Interviewer: What is the starting design, and how does it sit on its target?

Designer: It is an 89-residue minibinder against coenzyme PQQ synthesis protein D (PqqD) from Eubacteriales, and the prediction cannot place it reliably on that protein. All the structures and binding effects here are computed, so they are plausible estimates rather than measurements.

Interviewer: The target sequence is: MKRKEGFVSHTIGDKNYIVAVGDKSEQYNCVITCNGTAFYLWEILKEDCSEEQLVDALLKEYEVSEEQAQKGVANTLDILRKNHLLDE

And the binder starts as: SKEELLEFYYSVMPNSRLRRIGNRLIELLKEGKSPEEALKIADKEFGENEGILVIPLGEDEEEDEESLISAVVKKAFIAAHIALEALNQ

Backbone model:
Amino acid sequence: MKRKEGFVSHTIGDKNYIVAVGDKSEQYNCVITCNGTAFYLWEILKEDCSEEQLVDALLKEYEVSEEQAQKGVANTLDILRKNHLLDE
Amino acid sequence: SKEELLEFYYSVMPNSRLRRIGNRLIELLKEGKSPEEALKIADKEFGENEGILVIPLGEDEEEDEESLISAVVKKAFIAAHIALEALNQ
């Protein structure tokens, strides 16, 4: 799985924002707001990866249990799928 | 280059209303307003619904004043802030 192309991200203070650019700007008329964990997953998703790789990445970067990492990844992916932001 | 930066700015803000908001935000930031202050001022001036969706990615956090700013102003602000940072290189 991989995130769709045509987005840029920017951090202002402690907030992370994602907006569409170019052709995507009209198709995805939205602003994505992210917490730090979700933003970390978004950046990994610029390359093709598996759900297991995303979970492993959280376990390496954050002090969380495997269950917490699995739930966080599943929730993030669910939101991305519902909004058509993933290429699978 | 300045030309490449303008193309980026227009690609994020494809309509004239968004660009007017972005230009106003650039002006406020150059005047020395804080990001929070600039957002509030622009929201009062331009904060109409435009059908722009806000997608919260990750777990819900406690709402703050920034969460109340309209999506149109947030989108224009992100583009304006990126443009100003690029020009200050």
């Amino acid at each position: 799985m991989k995130r769709k192309e045509g987005f840029v991200s920017h951090t202002i203070g402690d907030k992370n924002y994602i907006v569409a650019v170019g052709d995507k700007s009209e198709q995805y008329n939205c602003v994505i707001t992210c917490n730090g964990t979700a933003f970390y997953l978004w950046e990994i998703l610029k390359e093709d990866c598996s759900e297991e790789q995303l979970v492993d990445a959280l376990l390496k970067e954050y002090e969380v249990s495997e269950e917490q990492a699995q739930k966080g990844v599943a929730n993030t992916l669910d939101i991305l799928r519902k909004n058509h932001l993933l290429d699978e | 280059s300045k030309e490449e930066l303008l193309e980026f700015y227009y690609s994020v803000m494809p309509n004239s209303r968004l660009r007017r908001i972005g230009n106003r935000l650039i002006e406020l930031l150059k005047e020395g307003k804080s990001p929070e202050e600039a957002l509030k001022i622009a929201d009062k001036e331009f904060g109409e619904n435009e059908g722009i969706l806000v997608i919260p990615l990750g777990e819900d956090e406690e709402e703050d004043e920034e969460s109340l700013i309209s999506a149109v102003v947030k989108k224009a602000f992100i583009a304006a802030h990126i443009a100003l940072e690029a020009l200050n290189q």

Each step modifies the best design so far, which we call the parent sequence. What does the swap L53→P do, in a binder loop?

Designer: Predicted binding is essentially unchanged. A pose does emerge, with P53 against target C30 and a backbone hydrogen bond to target V31. Proline restricts the backbone and may help set that geometry, but it brings no clear gain here, so the swap is not kept.

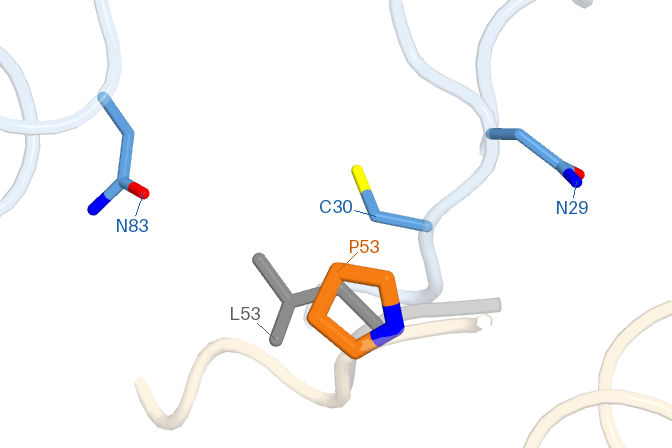
L53→P near target N29, C30 and N83, with the old side chain gray, the new one orange and target residues blue. Only one of the repeated predictions is pictured each time, with dashes for its possible hydrogen bonds; a bond that most other predictions lack is treated as absent in the text.

Interviewer: What about F8→I + E50→Q + G51→P, in the binder's first helix and a loop?

Designer: That underperforms in silico. It removes an aromatic ring, a negative charge and a flexible glycine together. Neither version has a dependable pose, so contacts cannot explain the drop.

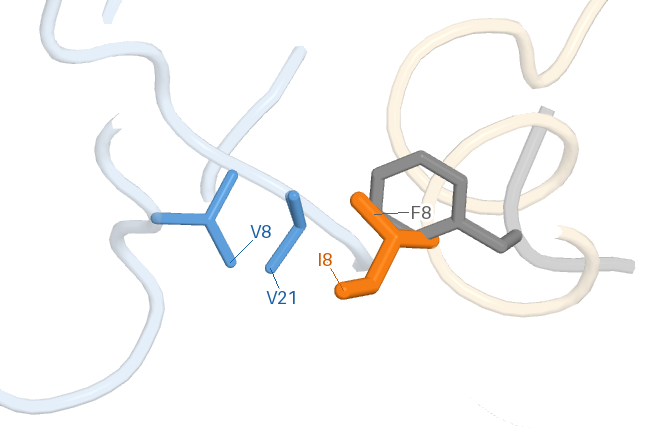
F8→I with target V8 and V21.

Interviewer: And I55→R on the binder's strand, as part of I55→R + F77→Y + I78→R?

Designer: Predicted binding is reduced, and the placement stays uncertain. Two hydrophobic isoleucines become charged, one on the strand and one in the fifth helix. That could be costly if they need to be buried, though no contacts confirm it.

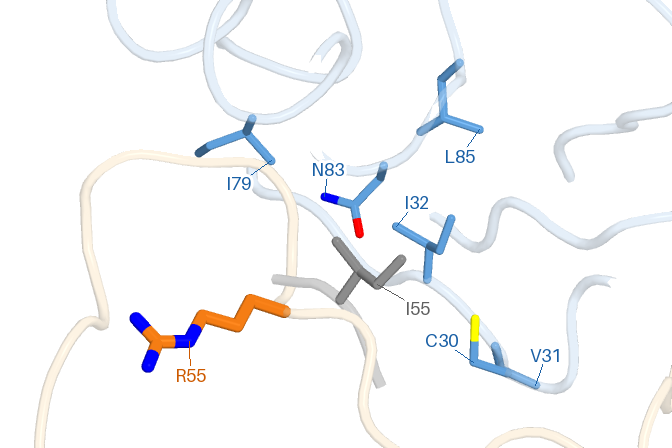
I55→R with target C30, I32, I79 and N83.

Interviewer: How does V54→F + I55→S + F77→W fare?

Designer: It underperforms the parent sequence in silico, again without a settled pose. Valine and isoleucine branch close to the backbone and favor strands, so replacing both may weaken the binder's strand. The bulkier W77 could also contribute.

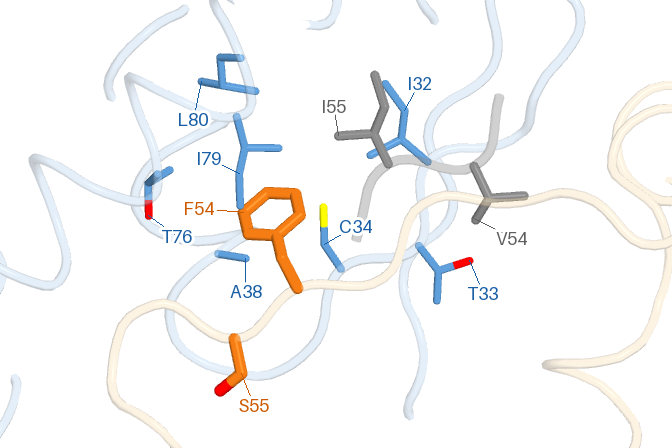
V54→F + I55→S near target I32, T33 and I79, with the old binder laid onto the new pose.

Interviewer: Take P56→K by itself, on the same strand.

Designer: Predicted binding is about unchanged. The binder does find a pose, where K56 just grazes target T33 and I79. Lysine restores the backbone NH that proline lacks, but with no clear benefit, the swap is set aside.

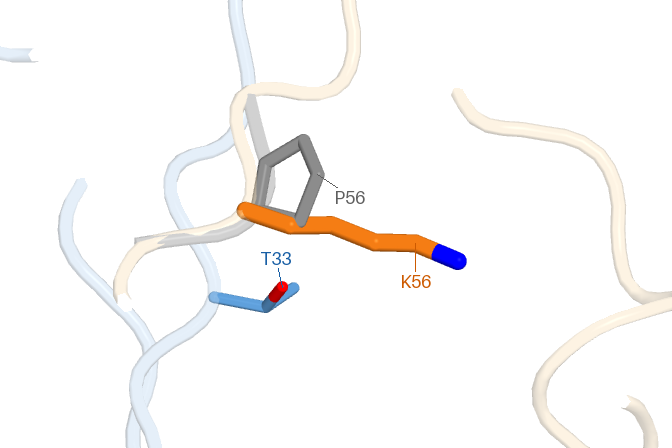
P56→K beside target T33.

Interviewer: What happens with L53→T + I55→Y + G58→S?

Designer: In silico, it underperforms. All three swaps add a hydroxyl group in or beside the binder's strand, making that stretch more polar. The docking is too uncertain to show which one matters.

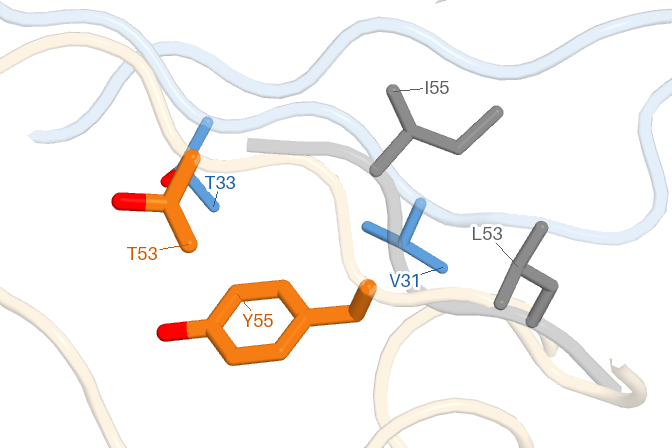
I55→Y and L53→T near target V31 and T33, with the old binder laid onto the new pose.

Interviewer: And V54→F + K75→Y + H81→S?

Designer: Predicted binding is reduced. The strand gains an aromatic ring, while the fifth helix trades a positive charge for another ring and loses its histidine. There is no trustworthy interface from which to read a cause.

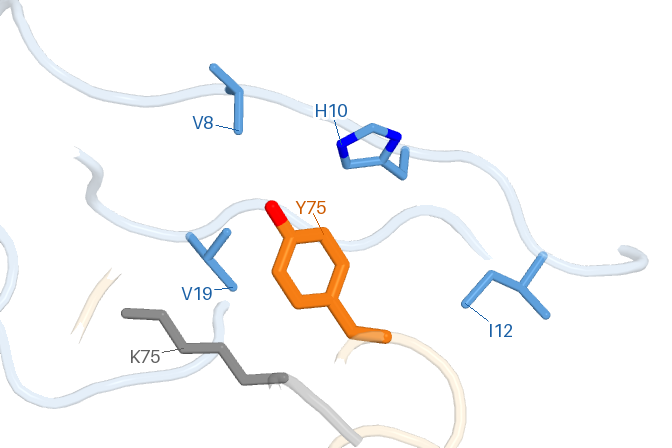
K75→Y with target V8, H10, I12 and V19, with the old binder laid onto the new pose.

Interviewer: Suppose the step is I55→V + L57→A + E61→I.

Designer: That underperforms in silico, with the pose unresolved. Two strand side chains shrink, and the fourth helix exchanges an acid for a hydrophobic group. Having less strand surface to bury might hurt, but that is only a guess.

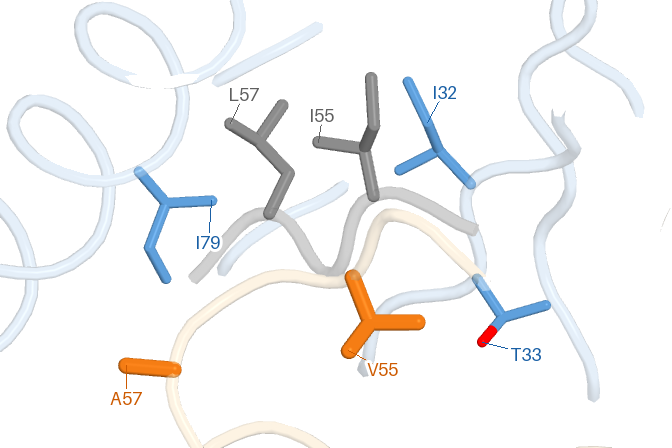
L57→A and I55→V near target I32, T33 and I79, with the old binder laid onto the new pose.

Interviewer: What comes of F8→W + L53→P + K74→L?

Designer: Predicted binding is greatly improved, and this becomes the parent sequence. The binder now has a defined position. W8, in its first helix, lies against target V19 and V21. P53 meets target C30 and makes a backbone hydrogen bond with V31, while L74, in the fifth helix, covers the V31 side chain.

A broader ring and a leucine in place of a charged lysine both plausibly suit those nonpolar valines. L53→P alone made little difference, so at least one of the other swaps seems necessary, perhaps in concert with the proline.

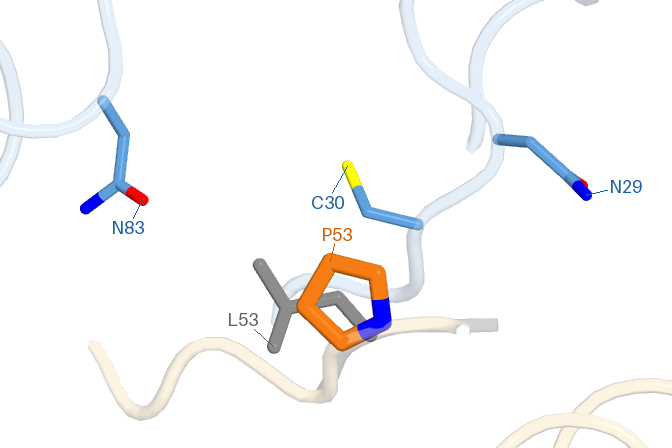
L53→P with target N29, C30 and N83.

Interviewer: From that parent sequence, what does I52→A do?

Designer: Predicted binding is sharply reduced. Binder I52, in the loop just before the proline, rests against target N29, and with alanine there the whole pose becomes unreliable. This parent sequence may depend on the larger side chain to steady the loop, though that modest contact hardly explains so large a fall.

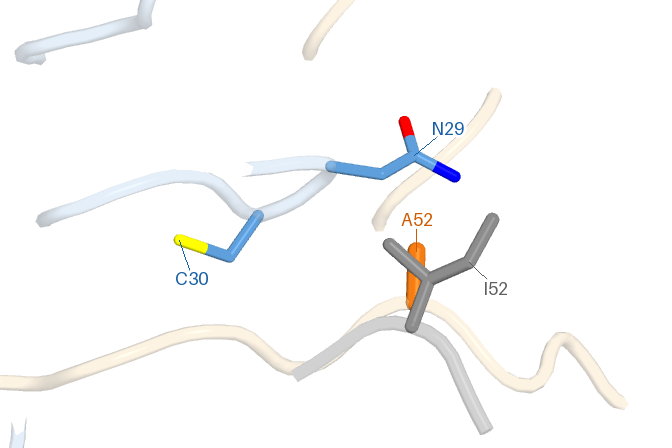
I52→A beside target N29 and C30.

Interviewer: How about W8→F + L25→F + P56→K?

Designer: It underperforms in silico. Binder F8 keeps target V21 but exchanges V19 for V8. Position 25, in the second helix, makes no consistent contact either way, and 56 still only brushes target T33 and I79.

The first helix appears to shift. Binder S11 and V12 gain hydrogen bonds involving the backbone to target S25, and V12 reaches V21, but binder E4 and L5 lose target V8 and H10. Binder L57 also leaves target A38. The new contacts apparently do not make up for the old.

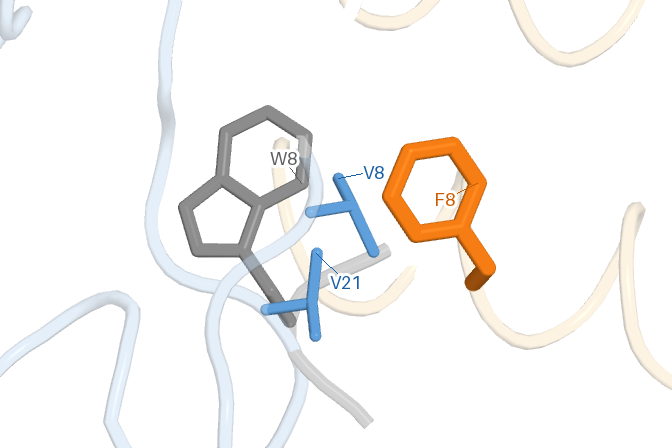
W8→F near target V8 and V21, with the old binder laid onto the new pose.

Interviewer: And with W8→F + R19→K + L25→F?

Designer: Here too, predicted binding is reduced. Binder F8 holds target V19 but loses V21, which binder E4 picks up, and binder E7 hydrogen-bonds to the backbone of target G22. Positions 19 and 25 stay out of the interface. In both steps phenylalanine reaches only one of the valines that tryptophan spans, which suggests ring size matters. Both also carry L25→F, however, so an effect on the binder's fold is possible.

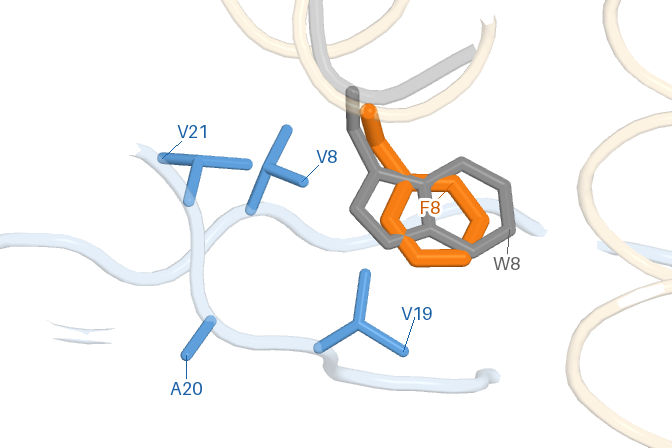
W8→F with target V8, V19, A20 and V21.

Interviewer: Moving to the binder's fifth helix, what about F77→V + I78→Y + H81→L?

Designer: That underperforms badly in silico, and the defined pose is lost. In the parent sequence, F77 leans on target I12, I78 sits against H10 and Y17, and H81 touches H10 and I12 while hydrogen-bonding to H10. The swaps shrink one side chain, enlarge another and remove the hydrogen-bonding group. Any of these could spoil the fit against the target's strands.

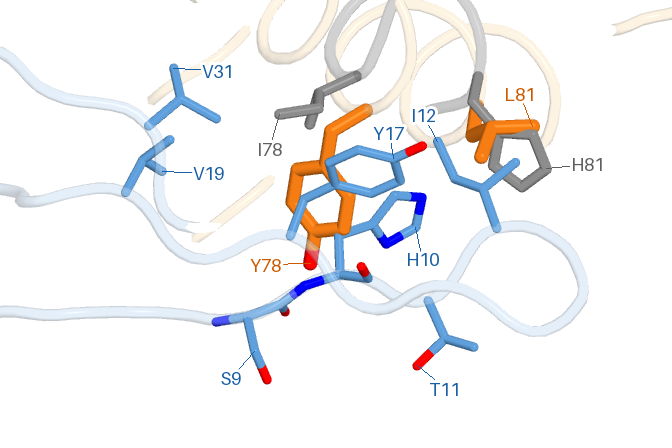
I78→Y and H81→L near target H10, I12 and Y17, with the variant laid onto the earlier design's pose.

Interviewer: What does V54→I + I78→V + I82→V give?

Designer: Predicted binding is heavily reduced, and the binder no longer docks convincingly. Its V54 only skims target V31 and T33, whereas I78 contacts target H10 and Y17, and I82 also contacts H10. Trimming both isoleucines may loosen the packing around that histidine, although the extra bulk at 54 cannot be ruled out.

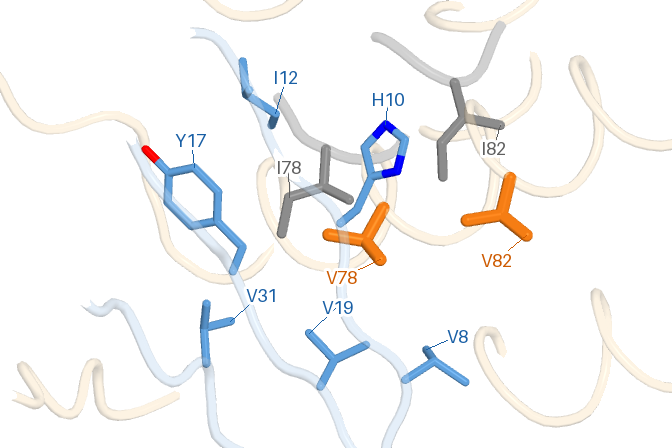
I78→V and I82→V with target H10, Y17 and V19.

Interviewer: Consider P14→K + N49→E + P56→K.

Designer: It outperforms the parent sequence in silico and replaces it. The contacts do not show why. Binder positions 14, in the first helix, and 49, in a loop, have no lasting contact with the target before or after. K56 skims target T33 and I79 as proline did, and binder L57 even loses target A38 and T76. Removing prolines from a helix and a strand might favor the binder's fold, but P56→K has also appeared in neutral and weaker variants, and no single swap can take the credit.

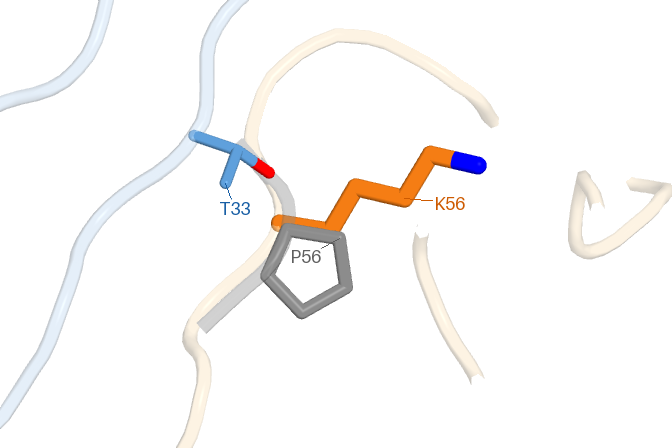
P56→K next to target T33.

Interviewer: What about L57→I alone?

Designer: Predicted binding is reduced. Binder L57 nestles among target I32, C34, I79 and L80, between a strand and a helix. Isoleucine keeps the first three and the backbone hydrogen bonds to target T33 and N35, but trades L80 for A38 and T76. Binder H81 also loses its hydrogen bond to target H10. The two side chains are the same size, so shape is the likely issue, with isoleucine's earlier branch seating the strand differently.

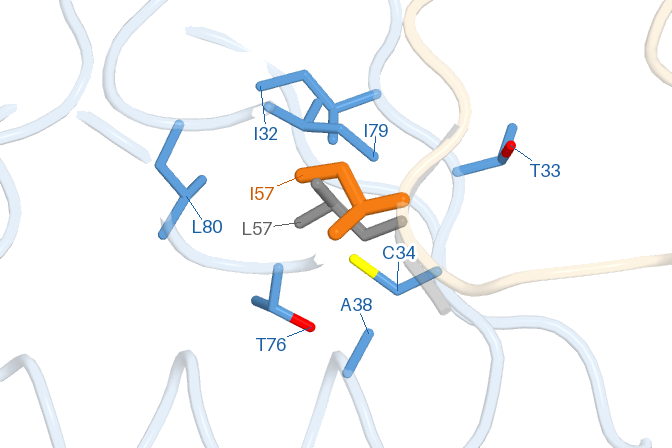
L57→I among target I32, C34, A38, T76, I79 and L80.

Interviewer: And L5→V + I55→F + F77→L?

Designer: It underperforms by a wide margin in silico. Binder position 5 moves from target H10 to V8. L77 keeps target I12 but loses the Y17 contact that F77 makes in this parent sequence, while binder P35 and L74 gain I12 and Y17 respectively. F55 retains isoleucine's contacts with target C30, I32 and N83, and its backbone bonds to V31 and T33. The smaller side chains may fit less snugly, or the new ring may crowd its site, but the contacts do not account for the size of the loss.

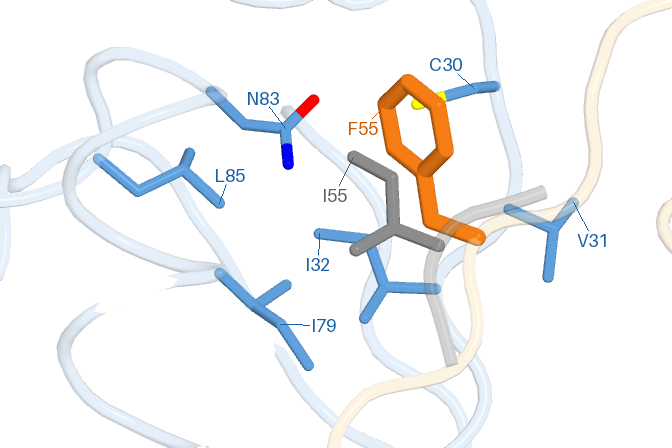
I55→F with target C30, I32, I79 and N83.

Interviewer: What does I52→A do in the current parent sequence?

Designer: Predicted binding is improved, and the swap is kept. Binder I52 touches target N29 and C30, while alanine touches only N29. The same swap was very damaging before P14→K + N49→E + P56→K came in, so its effect seems to depend on that background. Perhaps the loop no longer needs the bulk, but the contacts do not explain the reversal.

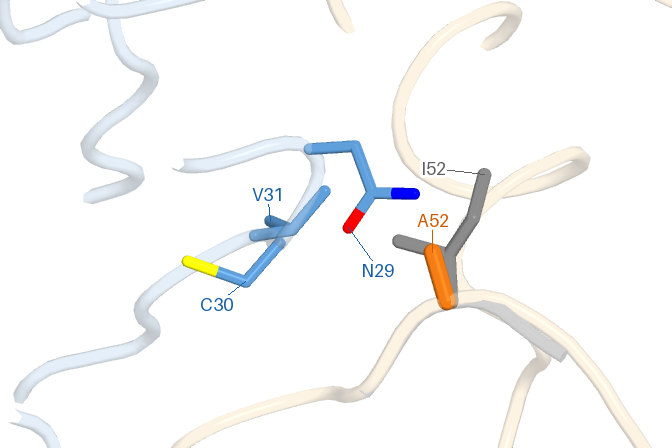
I52→A with target N29, C30 and V31.

Interviewer: Which design stands as the best overall?

Designer: That one, carrying F8→W + P14→K + N49→E + I52→A + L53→P + P56→K + K74→L. It far outperforms the start in silico and has a confidently predicted interface.

Its sequence is: SKEELLEWYYSVMKNSRLRRIGNRLIELLKEGKSPEEALKIADKEFGEEEGAPVIKLGEDEEEDEESLISAVVLKAFIAAHIALEALNQ

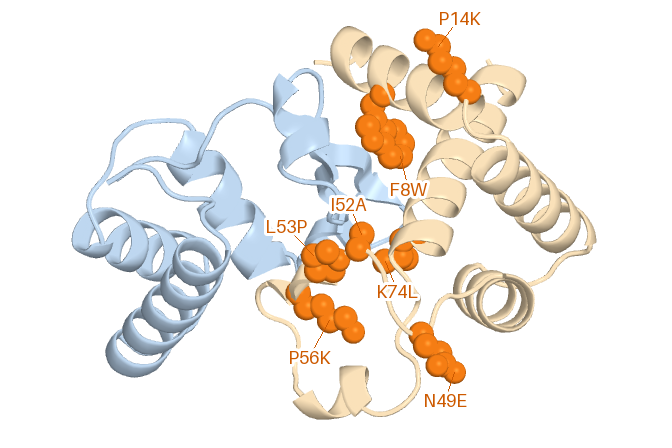
The whole final complex, with the target pale blue, the binder pale orange and side chains that differ from the start as orange spheres.

Interviewer: So what does this target want from a binder?

Designer: The predictions favor a strand that pairs with the target's backbone, flanked by well-fitted hydrophobic side chains. Binder P53, I55 and L57 supply the backbone hydrogen bonds to target V31, T33 and N35. I55 lies against target C30, I32 and N83, and L57 reaches toward I79 and L80. Leucine over isoleucine at 57 is a preference shown by a single swap.

Two binder helices complete the interface, though the evidence there comes from combined swaps. In the first, the predictions favor a large aromatic, W8, across target V19 and V21, with E4 and L5 by target V8 and H10. In the fifth, they favor nonpolar L74 on target V31, K75 hydrogen-bonding to the backbone of target N29, and aromatic F77 on target I12. Binder I78 and I82 pack around target H10, where H81 adds a hydrogen bond.

They argue against shrinking or reshaping those helix side chains, and every combination that replaces binder I55 fares worse. Binder position 52 has no fixed preference, so it is best judged in the context of the rest of the sequence.